# Designing a minibinder against a Diacronema lutheri ferroxidase

A tryptophan on a β-strand marks this site on the Diacronema lutheri ferroxidase. The site also takes in neighbouring strands, their loops and a leucine-rich N-terminal helix. All structures and outcomes here come from computation, and none has been measured.

Target sequence: MLLARLTSHAVRAPRGAGRARLLAAGSTGADGTSAGELEMHKYHAVANRTLESLQERMEAMIDEGDDDGSDVDFSGDVLNLTLSGHGTFVLNKQAPNKQIWLSSPVSGPQRYDLDVGCLDWLNTRDGAPLGAVLSRDIAQLTKREVRFDVRQAVEDAWRS

Starting binder, 63 residues: MSEEEEKELEKIQKFLEAYAKKLGWKVDESLKKRIKENIFEYARFVFLTYGIKNEEDMKKLVQ

In silico complex, binder last:
Amino acid sequence: MLLARLTSHAVRAPRGAGRARLLAAGSTGADGTSAGELEMHKYHAVANRTLESLQERMEAMIDEGDDDGSDVDFSGDVLNLTLSGHGTFVLNKQAPNKQIWLSSPVSGPQRYDLDVGCLDWLNTRDGAPLGAVLSRDIAQLTKREVRFDVRQAVEDAWRS
Amino acid sequence: MSEEEEKELEKIQKFLEAYAKKLGWKVDESLKKRIKENIFEYARFVFLTYGIKNEEDMKKLVQ
Repeated sequence: MLLARLTSHAVRAPRGAGRARLLAAGSTGADGTSAGELEMHKYHAVANRTLESLQERMEAMIDEGDDDGSDVDFSGDVLNLTLSGHGTFVLNKQAPNKQIWLSSPVSGPQRYDLDVGCLDWLNTRDGAPLGAVLSRDIAQLTKREVRFDVRQAVEDAWRS
Repeated sequence: MSEEEEKELEKIQKFLEAYAKKLGWKVDESLKKRIKENIFEYARFVFLTYGIKNEEDMKKLVQ
């Protein structure tokens, strides 16, 4: 009943033809660079490389901080960052939408599209880069300033 | 909104609170309010992430 409504992937996503007319508008996922034109094998290559790059940075962050209670686990399509005393960030591939999804203990659920124009993962609501949001939220929790810029990983995977 | 839908939403609210607790999030009144105000978005996010189809799946996720 309510569960069936909430689990439908057959959402008629808006395919806005007015993207160009509203350049400053917050129109999301429906522009001329939409993820719908991204091939699935390319999505997987870029998304996998992105999460692997994040895992490496998160492991380095934990090691540098001498944080024995924190952990990083990447298995299947799900990357978990557990920060001792602060909670777990969950990032996962969402292949039907060609997105990366984030559950942040600071900012809640967020969805990211691959923007092929700038080769970065951008928040569907406000265009914020995934790496910047992670850095902001982790800094808010831990007061540590760590950069999670994934653009090089995205570019490398996109070109291969 | 029907009484049955209100009961279903309350079940979903409690499920999302339990999931946040499993993630080690602080489940205080501020988080509970944020979940309630965004319950469809939060629920859809979790259900699609883990392929939840029924209450049994919900229980397994938070056990």

The tryptophan is target W101. Each variant makes one or two swaps in the binder and is compared with the baseline, the best design up to that point.

1. R34T changes a helix 2 arginine that hydrogen-bonds to the backbone of target V106. The variant scores below the baseline. No reliable pose emerges, but threonine is probably too short to reach that loop as arginine does.

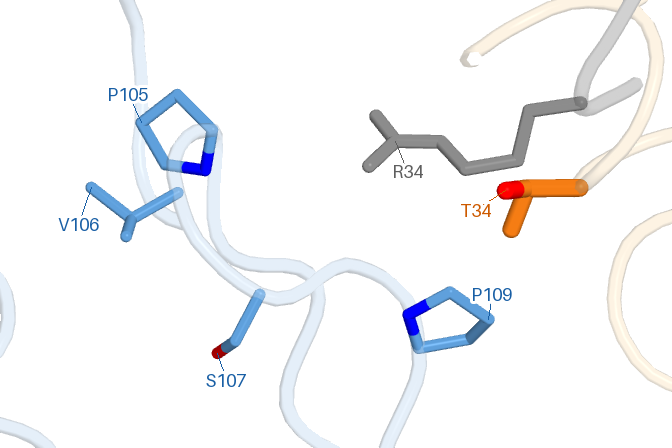
R34T near target P105, V106, S107 and P109, with the old side chain gray, the new one orange and target residues blue. Dashes in these pictures mark polar contacts in a single prediction; the discussion ignores those that don't recur across predictions.

2. L23E replaces a helix 1 leucine that lies against target T88 and V90 and hydrogen-bonds to T88 through its backbone. Predicted affinity is far lower, and the placement is uncertain. Glutamate has the same backbone groups, so the likely problem is a charge where nonpolar packing used to be.

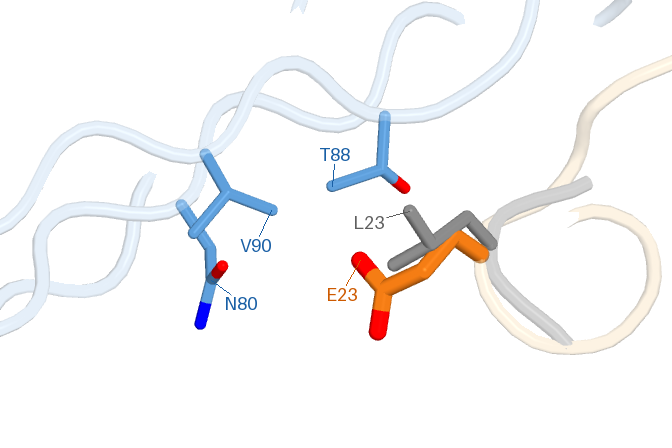
L23E laid onto the earlier design's pose, with target N80, T88 and V90.

3. R34H and F40M alter the arginine bonded to target V106 and a helix 2 phenylalanine resting on target L6. Together they score below the baseline, without a trustworthy pose. Histidine may lack the reach, as suspected for threonine, but the two effects cannot be separated.

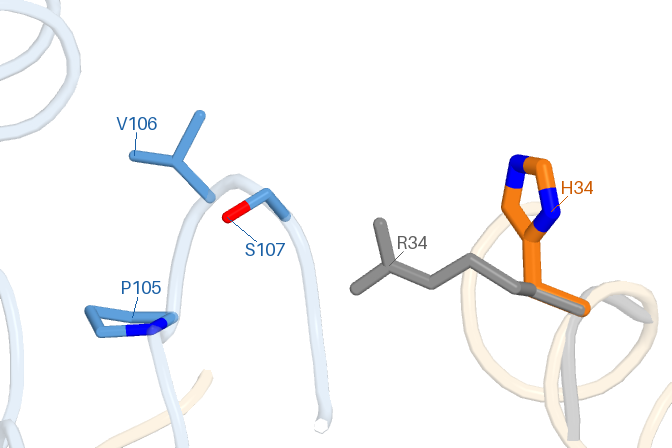
R34H laid onto the earlier design's pose, with target P105, V106 and S107.

4. F40L swaps that same phenylalanine on target L6, this time alone. Predicted affinity is much higher, and F40L enters the baseline. Leucine keeps the L6 contact, while binder E8 gains a hydrogen bond to the backbone of target L3, binder Y42 meets target G108, and binder F45 reaches target V90. The smaller side chain may let the whole binder settle more closely.

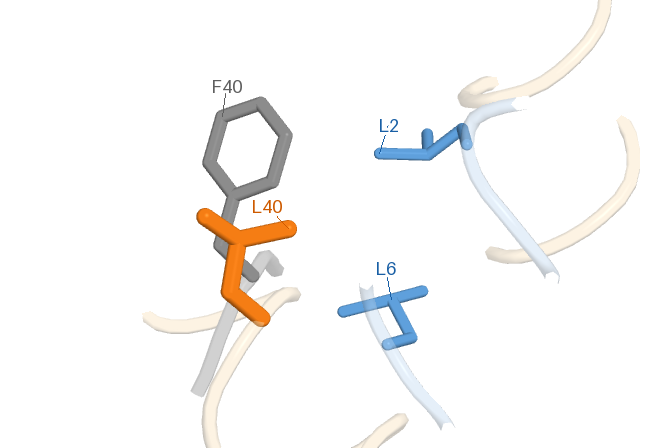
F40L beside target L2 and L6.

5. T49H replaces a helix 2 threonine that touches target V78 and N92 and hydrogen-bonds to the latter. This variant scores far below the baseline and cannot be placed with confidence. A histidine ring is plausibly too bulky for a spot against the strands that suits a small hydroxyl-bearing residue.

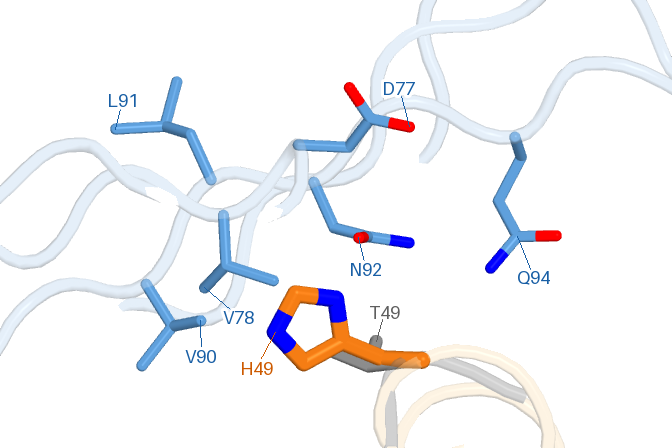
T49H laid onto the earlier design's pose, with target D77, V78, V90, N92 and Q94.

6. F47W enlarges a helix 2 ring that sits against target L3, L6 and T7. Predicted affinity is much lower. Tryptophan keeps L3 and T7 but loses L6, and the hydrogen bonds from binder E8 to target L3 and binder L48 to target Q94 disappear. The larger ring seems to fit the target's helix poorly and disturb nearby contacts.

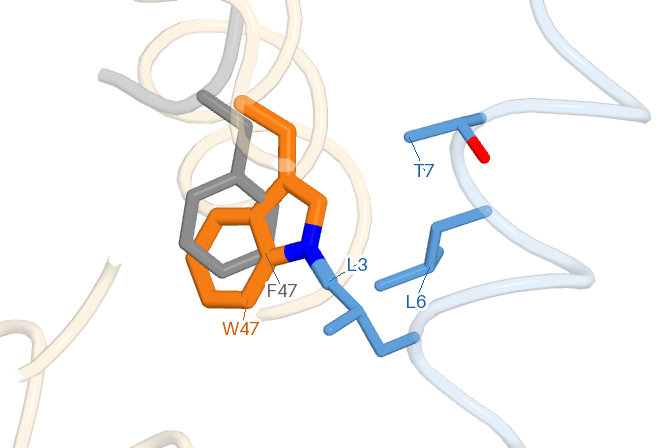
F47W with target L3, L6 and T7.

7. G24H and T49H change a loop glycine that grazes target H86 and G87, along with the threonine bonded to target N92. The pair scores far below the baseline, again with no dependable pose. T49H does comparable harm alone, so little can be learned about G24H.

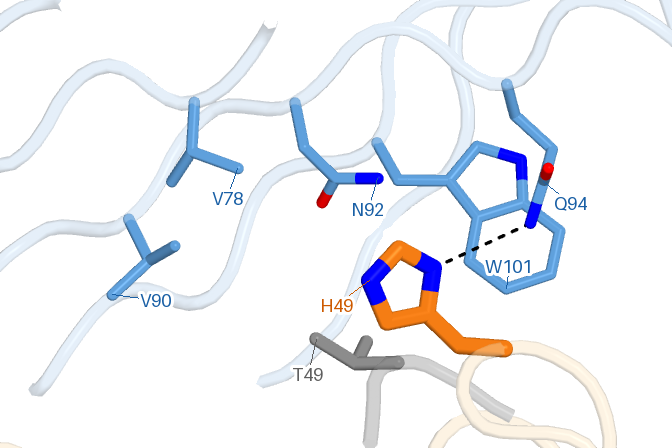
T49H among target V78, V90, N92, Q94 and W101.

8. E41D shortens a helix 2 glutamate that touches target P109 and forms a salt bridge with target R125. Predicted affinity is lower. Aspartate pairs with both R111 and R125 but leaves P109. Binder F45 trades target V90 and S103 for R111, and binder Y42 loses target G108. The shorter acid may reach the arginines at the expense of neighbouring packing.

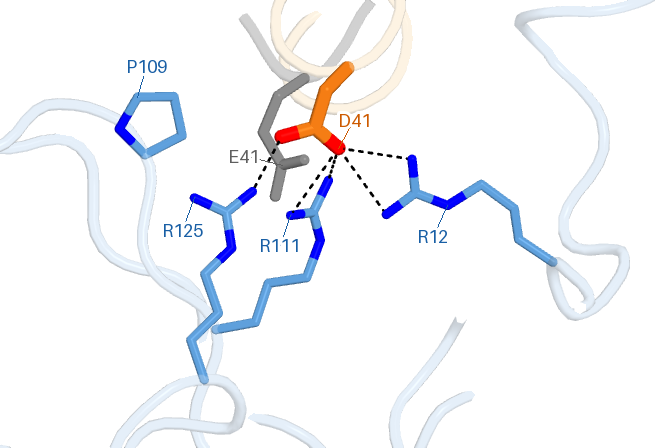
E41D with target R12, P109, R111 and R125.

9. I12L and L48S come together. In helix 1, I12 touches target L2; in helix 2, L48 lies on target T7, H9 and W101 and makes a backbone hydrogen bond to Q94. The variant scores above the baseline, and both swaps join F40L. Binder L12 now meets target L6, while S48 hydrogen-bonds to Q94 and stays against W101. Binder R44 also packs against L6, which L40 leaves, and the links from binder E5 to target R5 and binder E8 to target L3 go. Repacking around L6 and a small polar group beside Q94 could each help, but neither is tested alone.

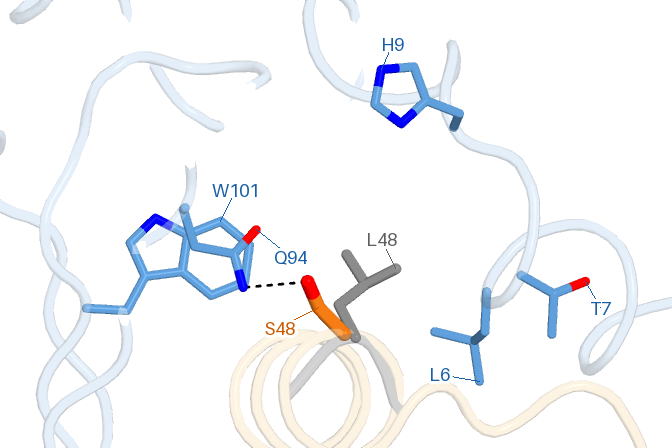
L48S with target L6, T7, H9, Q94 and W101.

10. E5L and Y42F change a helix 1 glutamate that now has no stable target contact and a helix 2 tyrosine lying on target G108 and P109. Predicted affinity is lower than the baseline's. Binder L5 finds target L2, F42 keeps both partners and R34 adds target S107, but binder W25 loses target G87 and binder S48 loses W101. Those losses may outweigh the gains, though which swap causes them is unclear.

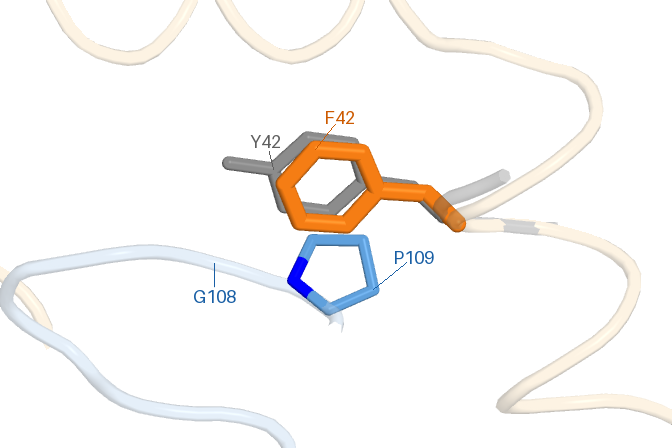
Y42F against target G108 and P109.

11. E41P puts proline in place of the glutamate paired with target R125. The result scores far below the baseline. The pose shifts: P41 touches target W101, while binder S48 leaves W101 and binder R44 leaves target L6. Proline cannot form the salt bridge and may also distort helix 2, which supplies much of the interface.

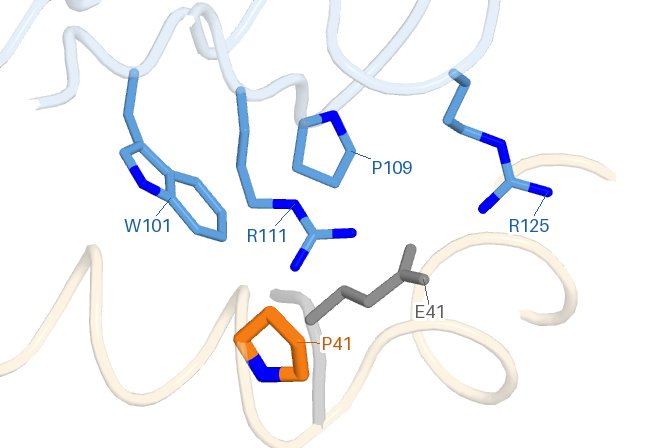
E41P with target W101, P109, R111 and R125.

12. I52V trims a loop isoleucine that only brushes target T7. Predicted affinity is essentially unchanged, and the baseline stays. Valine makes the same glancing contact, suggesting that the missing carbon contributes little, although binder R44 slips off target L6.

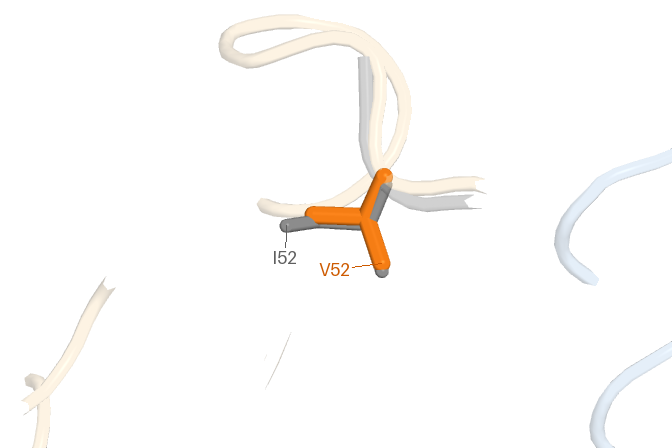
I52V, with no target residue close enough to be drawn.

13. E55D shortens a helix 3 glutamate on the fringe of target L3. The variant scores about level with the baseline and is not adopted. Aspartate keeps both the charge and the faint contact. Binder R44 again leaves target L6 at no evident cost, so that contact is probably dispensable.

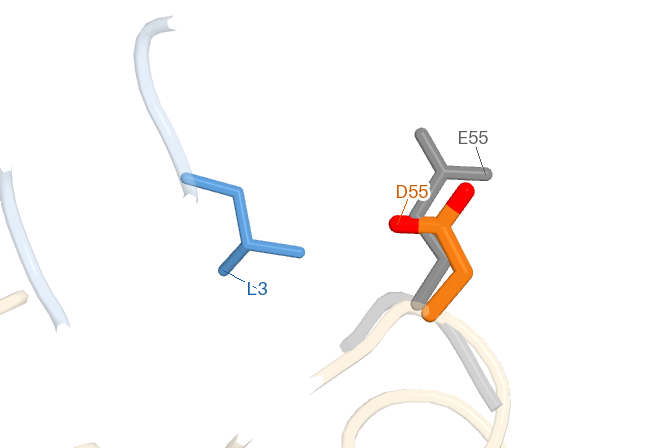
E55D near target L3.

14. Y42M replaces the tyrosine on target G108 and P109 with a flexible chain. Predicted affinity is far lower. Methionine hardly reaches P109, and although binder M58 gains target L3, binder W25 loses target G87 and binder S48 loses W101. A flat ring likely suits this glycine-proline surface. The same two losses accompany Y42F in variant 10, hinting that the hydroxyl matters too.

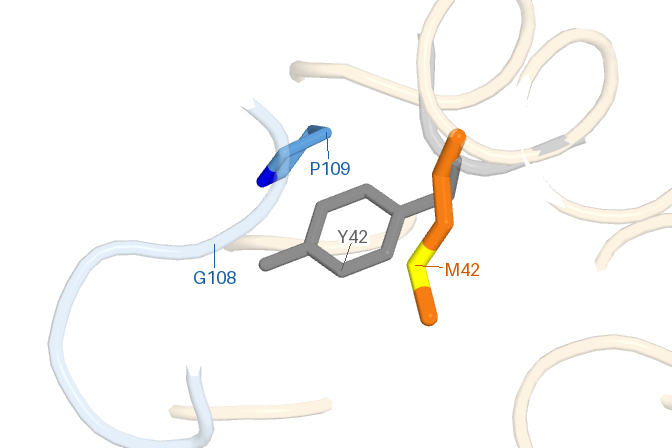
Y42M beside target G108 and P109.

15. F47R brings a charge to the position that covers target L3, L6 and T7. It scores below the baseline. Arginine merely skims T7, and binder A43 and R44 both leave L6. Binder E41 switches from target R125 to R111 and touches P109. Taken with F47W, this suggests the patch prefers a nonpolar group of about phenylalanine's size.

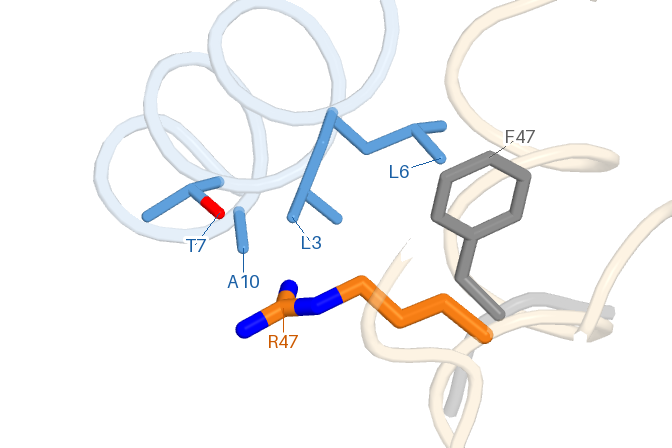
F47R with target L3, L6, T7 and A10.

16. L12D and Y42F replace the leucine on target L6 and the tyrosine on target G108 and P109. Predicted affinity is much lower. Binder D12 turns to target L2, touching it and hydrogen-bonding to its backbone, while F42 keeps only P109. Binder E8 moves from target L2 to M1, L9 loses L2, A43 moves from L6 to L2, and E41 gains target R111. An acid among leucines may upset the packing along the target's helix, but Y42F could share the blame.

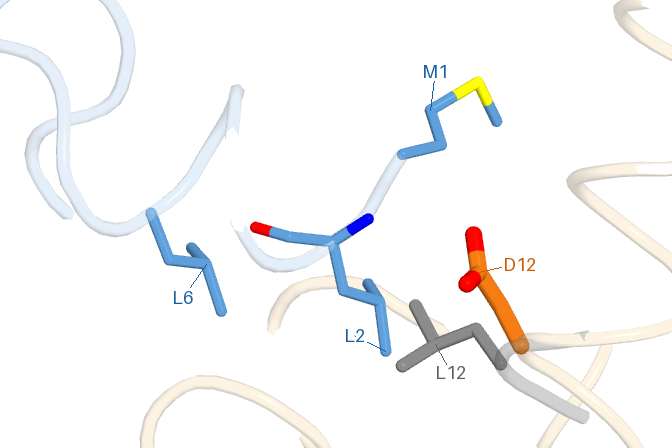
L12D with target M1, L2 and L6.

17. W25F and R34K are both conservative swaps. The loop tryptophan contacts target G87, S103, S104 and P105 and hydrogen-bonds to the T88 backbone, while the arginine bonds to the V106 backbone. The variant scores far below the baseline and has no convincing pose. Phenylalanine lacks the indole NH and lysine lacks the guanidinium group, so either or both hydrogen bonds may suffer.

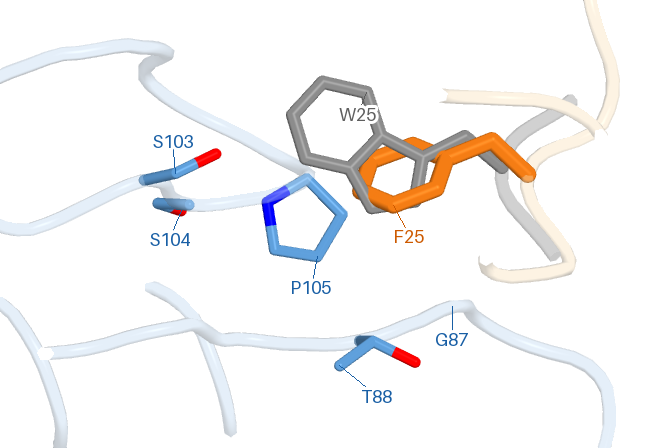
W25F with target G87, T88, S103, S104 and P105.

The best design is variant 9, carrying I12L, F40L and L48S. It scores far above the starting binder, and its interface is predicted with confidence.

Final sequence: MSEEEEKELEKLQKFLEAYAKKLGWKVDESLKKRIKENILEYARFVFSTYGIKNEEDMKKLVQ

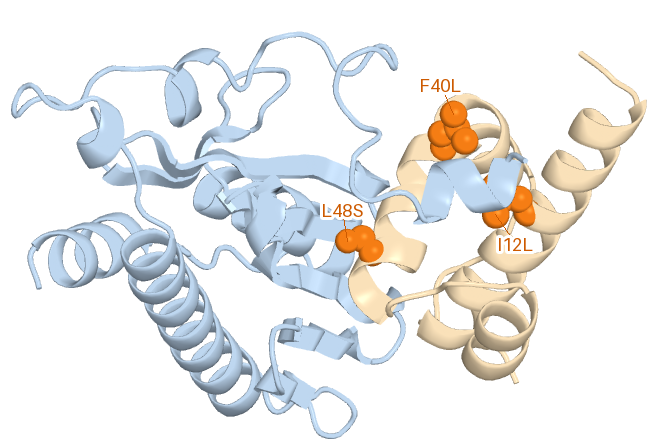
The final complex, with the target pale blue, the binder pale orange and side chains that differ from the start as orange spheres.

Along the target's N-terminal helix, the predictions favor nonpolar side chains of moderate size. That means phenylalanine at binder position 47 and leucine at 40, the clearest single gain even though L40 ends up without a direct contact. Leucine at 12 and serine at 48, the latter beside target Q94 and W101, are supported only as a pair.

Across the strands and loops, the predictions favor binder L23 on target T88 and V90, a small hydrogen-bonding T49 at target N92, and the Y42 ring on target G108 and P109. They also favor the reach of binder R34 toward target V106 and of binder E41 toward target R125. Binder W25 and F45 make broad contacts and seem worth keeping, though W25 is never changed alone and F45 is untested. Positions 52 and 55 tolerate conservative swaps.

The predictions argue against charge at binder positions 23 and 47, and possibly 12, against extra bulk at 47 and 49, and against proline at 41. A new salt bridge or hydrogen bond is not expected to pay off when the surrounding packing is lost.